# Minibinder design against a bacterial DUF4143 domain-containing protein

Target sequence: MSKETISQYIQLLEKSFVIFRLPPFSRNLRNELSKLRKIYFIDLGIRNALIKNFNPLNLRTDVEAPWENFLIIERMKNNMTGDRYVNSYFWRTHQQQELDYLEEADGRLIAYEFKWRSGTWRPPKAFSAAYPGSSSALIHQENYFEFLELYD

Starting binder: SSKEEERKELKKEIKILKKIIKQVEKIYKEAKKKGDPKKGKDKLADFLAELDDPGGGSKVEDLGIDAVKIFLKGLKRAKKVYEKKLKEVEKELQ

All structures and binding effects described here were computed, and none were measured.

## Step 1: I20->L, L48->F, E50->K, D62->Q

With these four changes, predicted binding was far weaker than for the starting design. Binder I20 had rested against target Y9 and L13, and E50 against target M1 and I6, while L48 and D62 only grazed the target. The variant had no reliable placement, so the loss could not be traced to any one change.

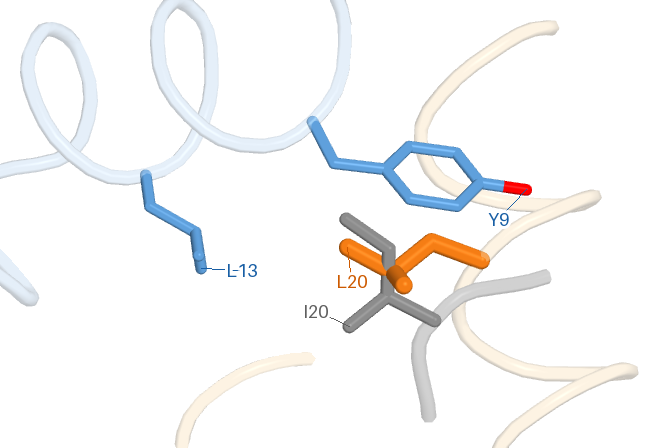
I20->L near target Y9 and L13, with the old side chain gray, the new one orange and target residues blue. Each close-up shows one of several predicted models, with close polar atoms joined by dashes; the discussion ignores those that don't recur across predictions.

## Step 2: G55->H, G56->A, K59->V, I70->N

This set came out ahead in the prediction and became the working design. In binder helix 3, V59 formed backbone hydrogen bonds with target R37 and I39, where lysine had scarcely made contact. The glycines' backbone bonds to target R92 disappeared; A56 met target K35, and H55 found no lasting partner.

In helix 4, N70 preserved isoleucine's contact with target L44 and added a hydrogen bond to its backbone. The new bonds may have helped, though no change was tested alone.

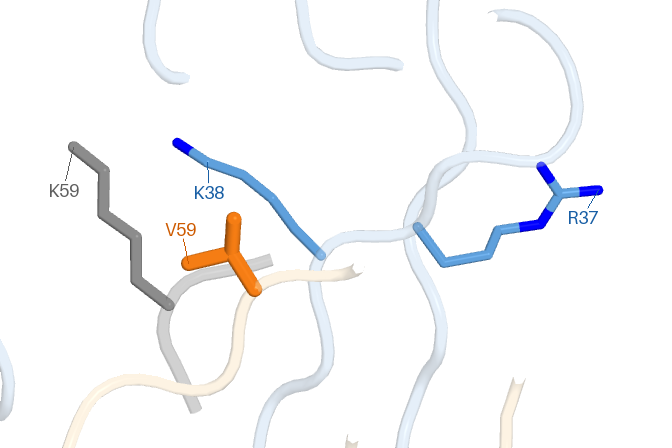
K59->V near target R37 and K38, with the old binder overlaid on the new pose.

## Step 3: L44->M, L51->F, D52->F, G74->N

The variant scored below the working design in the prediction and was dropped. Its pose shifted. In binder helix 2, M44 lost leucine's contact with target F41, and F51 touched target M1 and I6 but left Y9 and I10. F52 traded a salt bridge with target R21 for a hydrophobic patch of I10, L13, I19, I39 and F41. Binder N74 bonded to the target D43 backbone. The gains apparently did not offset the losses.

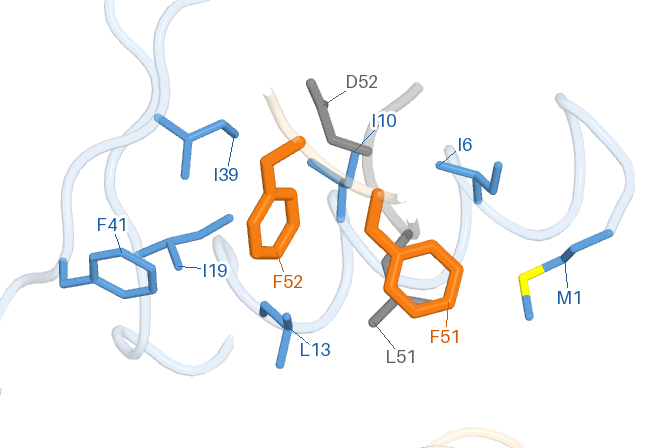
D52->F and L51->F near target I6, I10, I39 and F41, with the old binder overlaid on the new pose.

## Step 4: L51->M, V60->K, N70->Q, A78->S

These changes made the binder far less likely to bind, by the model, and left its position uncertain. Binder V60 had lain against target I39 and F41, where a charged lysine would plausibly fit poorly. The set also altered L51, which had covered target I6, Y9 and I10, and lengthened the hydrogen-bonding N70, so the cause remained open.

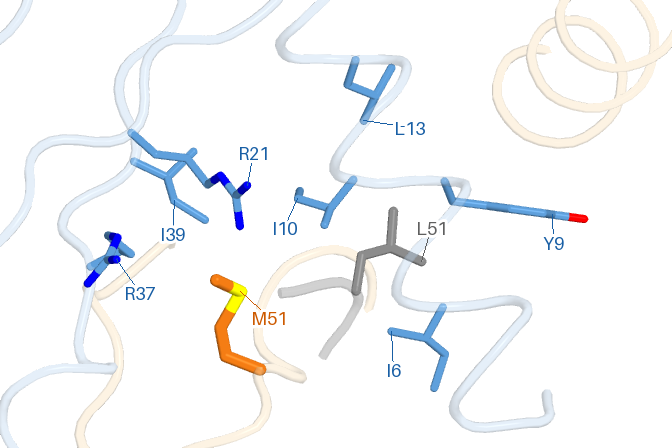
L51->M near target I6, Y9 and I10, with the variant overlaid on the earlier pose.

## Step 5: K34->M, A56->P, N70->S, Y82->R

Predicted affinity decreased sharply with this group. Binder S70 retained the hydrogen bond to the target L44 backbone, and loop position 34 stayed off the interface. R82 bonded to target S16 but gave up tyrosine's packing against L12 and S16. P56 lost contact with target K35 and, lacking a backbone NH, may have disturbed helix 3.

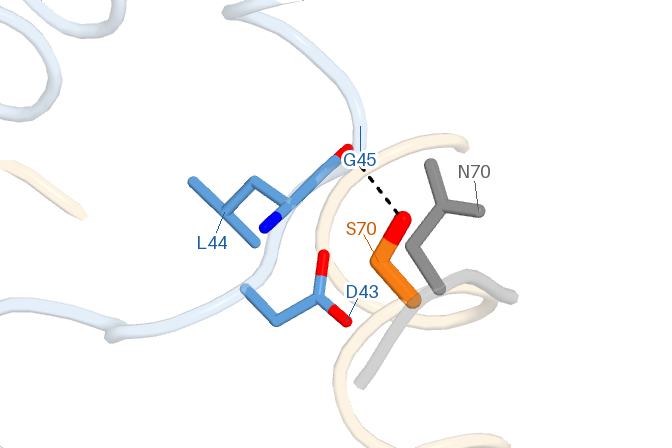
N70->S beside target D43, L44 and G45.

## Step 6: A67->G

On its own, A67->G put the design far behind in the prediction. Both residues only brushed target L44, so direct contact explained little. Elsewhere, binder L44, L51 and S58 lost contacts with target F41, I6 and R37, respectively. Glycine favors helices much less than alanine does, and may have loosened helix 4.

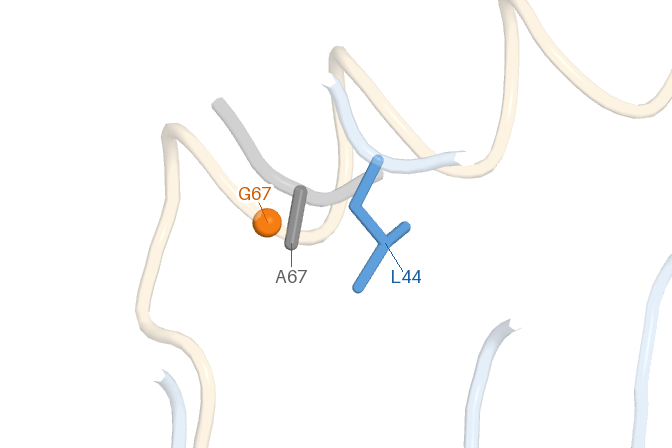
A67->G next to target L44.

## Step 7: K41->R, D42->K, D52->L, D62->A

Predicted binding was stronger with these changes, and all were carried forward. Binder L52 gave up aspartate's salt bridge to target R21, settled against target I19, I39 and F41, and made a backbone hydrogen bond to R37. Binder A62, at a previously idle position, touched target D62 and P66 and bonded through its backbone to R60. Binder positions 41 and 42 made no stable contact.

As the pose shifted, binder D53 and H55 bonded to the backbones of target I39 and A65. Removing acids near hydrophobic surface and near target D62 may have allowed this fit.

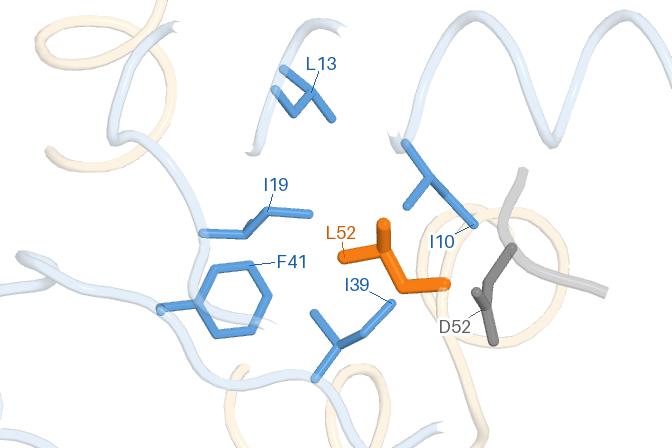
D52->L near target I19, I39 and F41, with the old binder overlaid on the new pose.

## Step 8: L48->F

L48->F increased predicted affinity and joined the working design. Like leucine, the new helix 2 residue lay against target F41, and its aromatic ring probably matched that neighbor better. Binder I16 also gained target Q8, while V59 left target P66. The same change had been part of the loss in step 1, with different companions and on a different background.

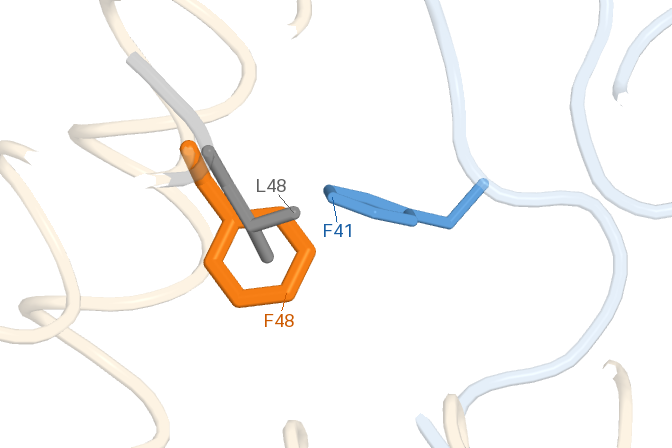
L48->F against target F41.

## Step 9: I20->L, L52->A, A56->G, G74->S

This combination came out behind the working design in the prediction. Binder A52 lost leucine's hold on target I19, I39 and F41, and G56 nearly let go of F41, which alanine had contacted since the pose moved. L20 kept target Y9 and L13, while S74 gained target V18 and a bond to the D43 backbone. Thinner coverage around target F41 seemed the likeliest cost.

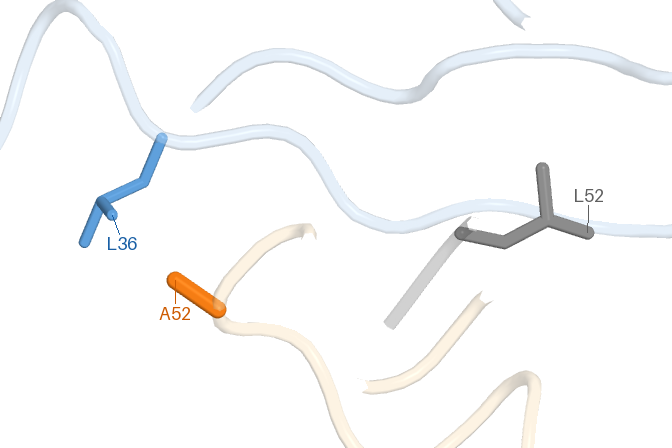
L52->A with target L36, the old binder overlaid on the new pose.

## Step 10: I16->L, K19->D, L52->Q, D53->N

By the model, this variant was less likely to bind. Polar Q52 made no lasting contact with the hydrophobic target patch that leucine had covered, a plausible reason for the decline. Binder N53 kept the bond to the target I39 backbone but lost K38. In helix 1, L16 held target Y9 and L12 but lost Q8, and position 19 remained marginal.

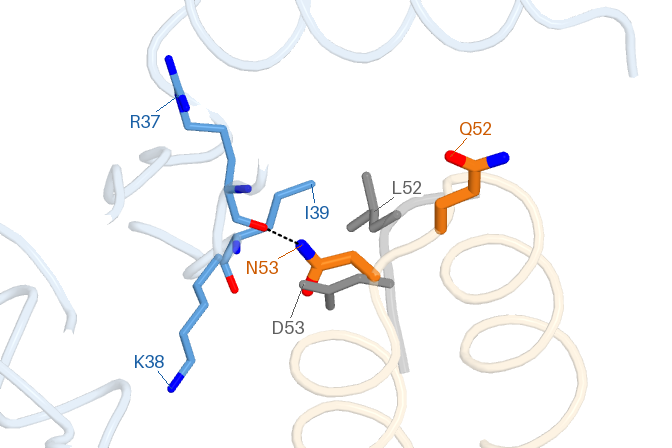
L52->Q and D53->N near target R37, K38 and I39, with the old binder overlaid on the new pose.

## Step 11: V60->I, A67->I, L75->Q, Y82->K

Predicted binding was about the same with this set, and it was not kept. Binder I60 stayed on target F41, and the larger I67 reached target I46 as well as L44. Q75 exchanged packing on target V18 for a hydrogen bond to Y9, while K82 lost most of tyrosine's contact with target L12 and S16. Gains and losses may have cancelled.

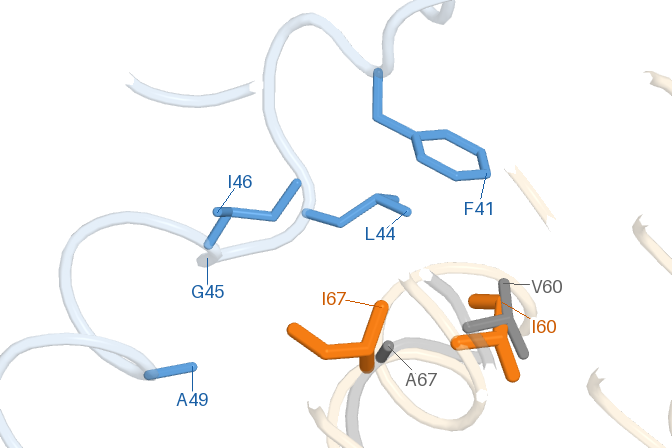
A67->I and V60->I near target F41, L44 and I46.

## Step 12: E13->D, A56->W, S58->T, V60->I

The prediction scored this variant far below the working design. Binder W56 spread across target I39, Y40, F41 and N69 and bonded to the I39 backbone. However, binder D53 lost its own bond to that backbone, I60 left target F41, and L52 left target I19. D13 kept the salt bridge to target K15, and T58 stayed peripheral. The bulky tryptophan may have displaced its neighbors.

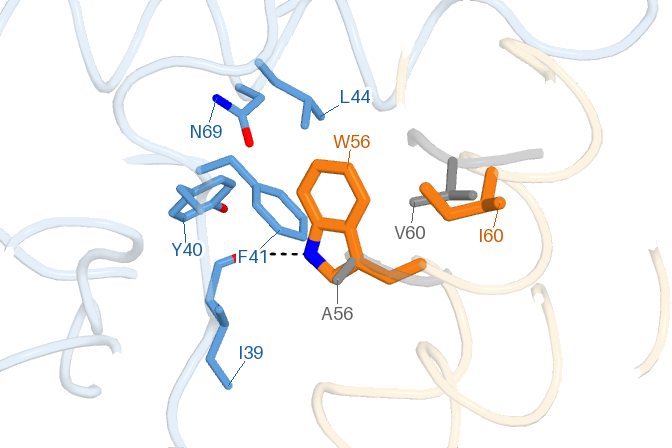
A56->W and V60->I near target I39, Y40, F41 and N69.

## Step 13: F48->H, A56->G, V59->A, A78->L

These changes greatly decreased predicted affinity, and no dependable pose emerged. Binder F48, A56 and V59 had all contacted target F41, and each became smaller or more polar, which probably eroded that hydrophobic cluster. L78 also added bulk where alanine had just skimmed target S16 and V18.

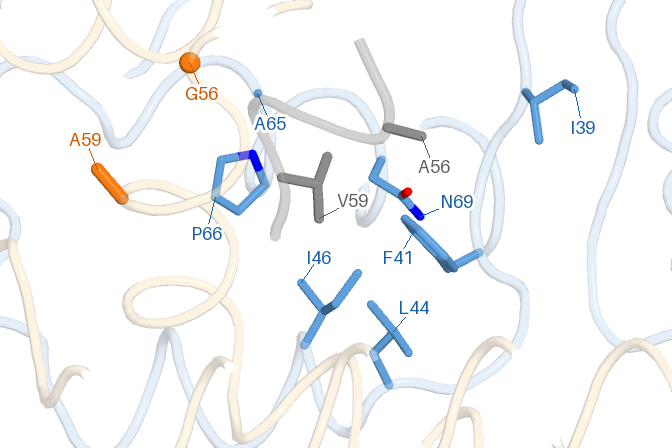
V59->A and A56->G near target F41 and A65, with the variant overlaid on the earlier pose.

## Step 14: F71->D

Predicted binding became far weaker after F71->D alone. From binder helix 4, phenylalanine had spanned target L13, V18, F41 and L44, whereas aspartate merely grazed target F41 and D43. A short, charged side chain likely left this hydrophobic surface unfilled and may have been repelled by target D43.

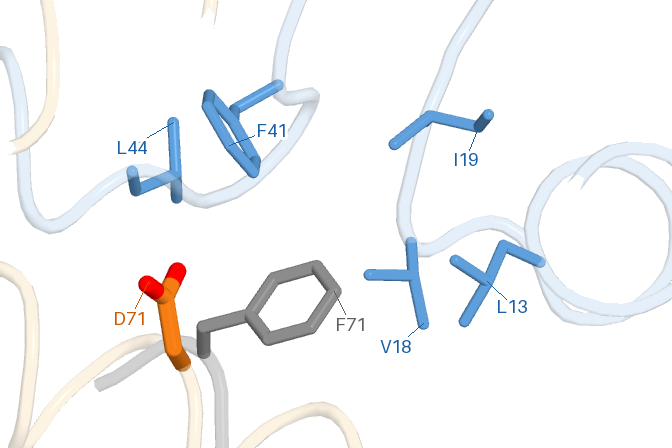
F71->D among target L13, V18, I19, F41 and L44.

## Step 15: G74->N

G74->N left predicted affinity essentially unchanged and was not adopted. Binder glycine had hardly touched target V18, while asparagine hydrogen-bonded to the target D43 backbone, as in step 3. The bond perhaps only repaid the cost of removing water from those polar groups.

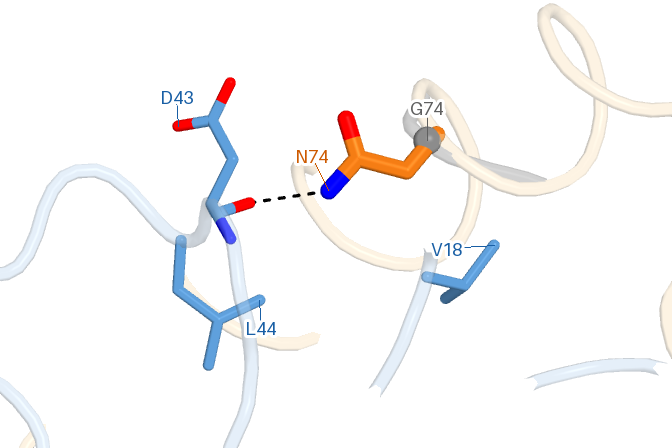
G74->N near target V18, D43 and L44.

## Step 16: E13->A

With E13->A, the binder was far less likely to bind, by the model. In helix 1, glutamate had leaned on target L12 and formed a salt bridge with K15. Alanine did neither, and the binder took a different pose in which A13 barely reached target S16 and V18. The charge pair may have helped fix the binder's orientation.

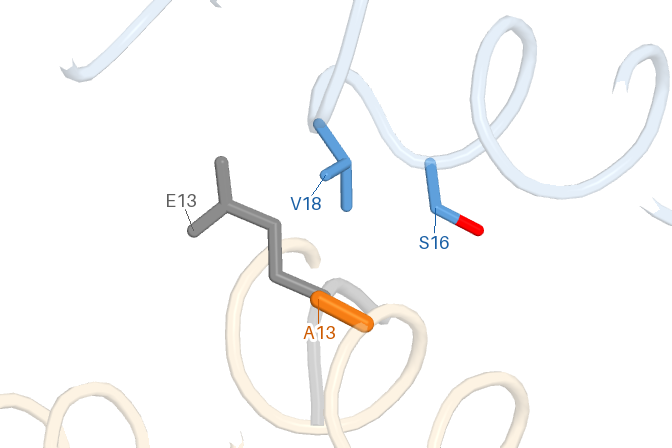
E13->A near target S16 and V18, with the old binder overlaid on the new pose.

## Final design

The best design came from step 8 and combined the changes of steps 2, 7 and 8. It scored far above the start in the prediction, with a confidently modelled interface.

Final binder: SSKEEERKELKKEIKILKKIIKQVEKIYKEAKKKGDPKKGRKKLADFFAELLDPHAGSVVEALGIDAVKNFLKGLKRAKKVYEKKLKEVEKELQ

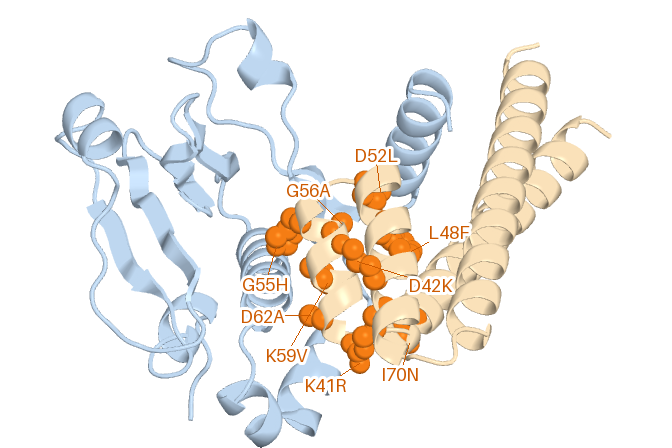
The final complex, with the target pale blue, the binder pale orange and side chains differing from the start as orange spheres.

## What the predictions favored at this target

The predictions favored hydrophobic coverage of target F41 and its surroundings. Binder F71 and F48 had support from single changes, with aromatic rings preferred over aspartate and leucine, respectively. Grouped changes suggested leucine at binder position 52, a small alanine at 56, and aliphatic residues at 59 and 60.

Around this core, binder I16, L17, I20, L51 and Y82 covered the target helix bearing Y9 and L12, and an acid at binder position 13 paired with target K15. Polar binder residues D53, H55 and N70 bonded to the target backbone at I39, A65 and L44.

The predictions disfavored a charge at binder position 71, loss of the acid at 13, and glycine at 67. Less certainly, they disfavored shrinking the side chains around target F41, making them polar, or placing proline or tryptophan at binder position 56. An added hydrogen bond at binder position 74 brought no predicted benefit by itself.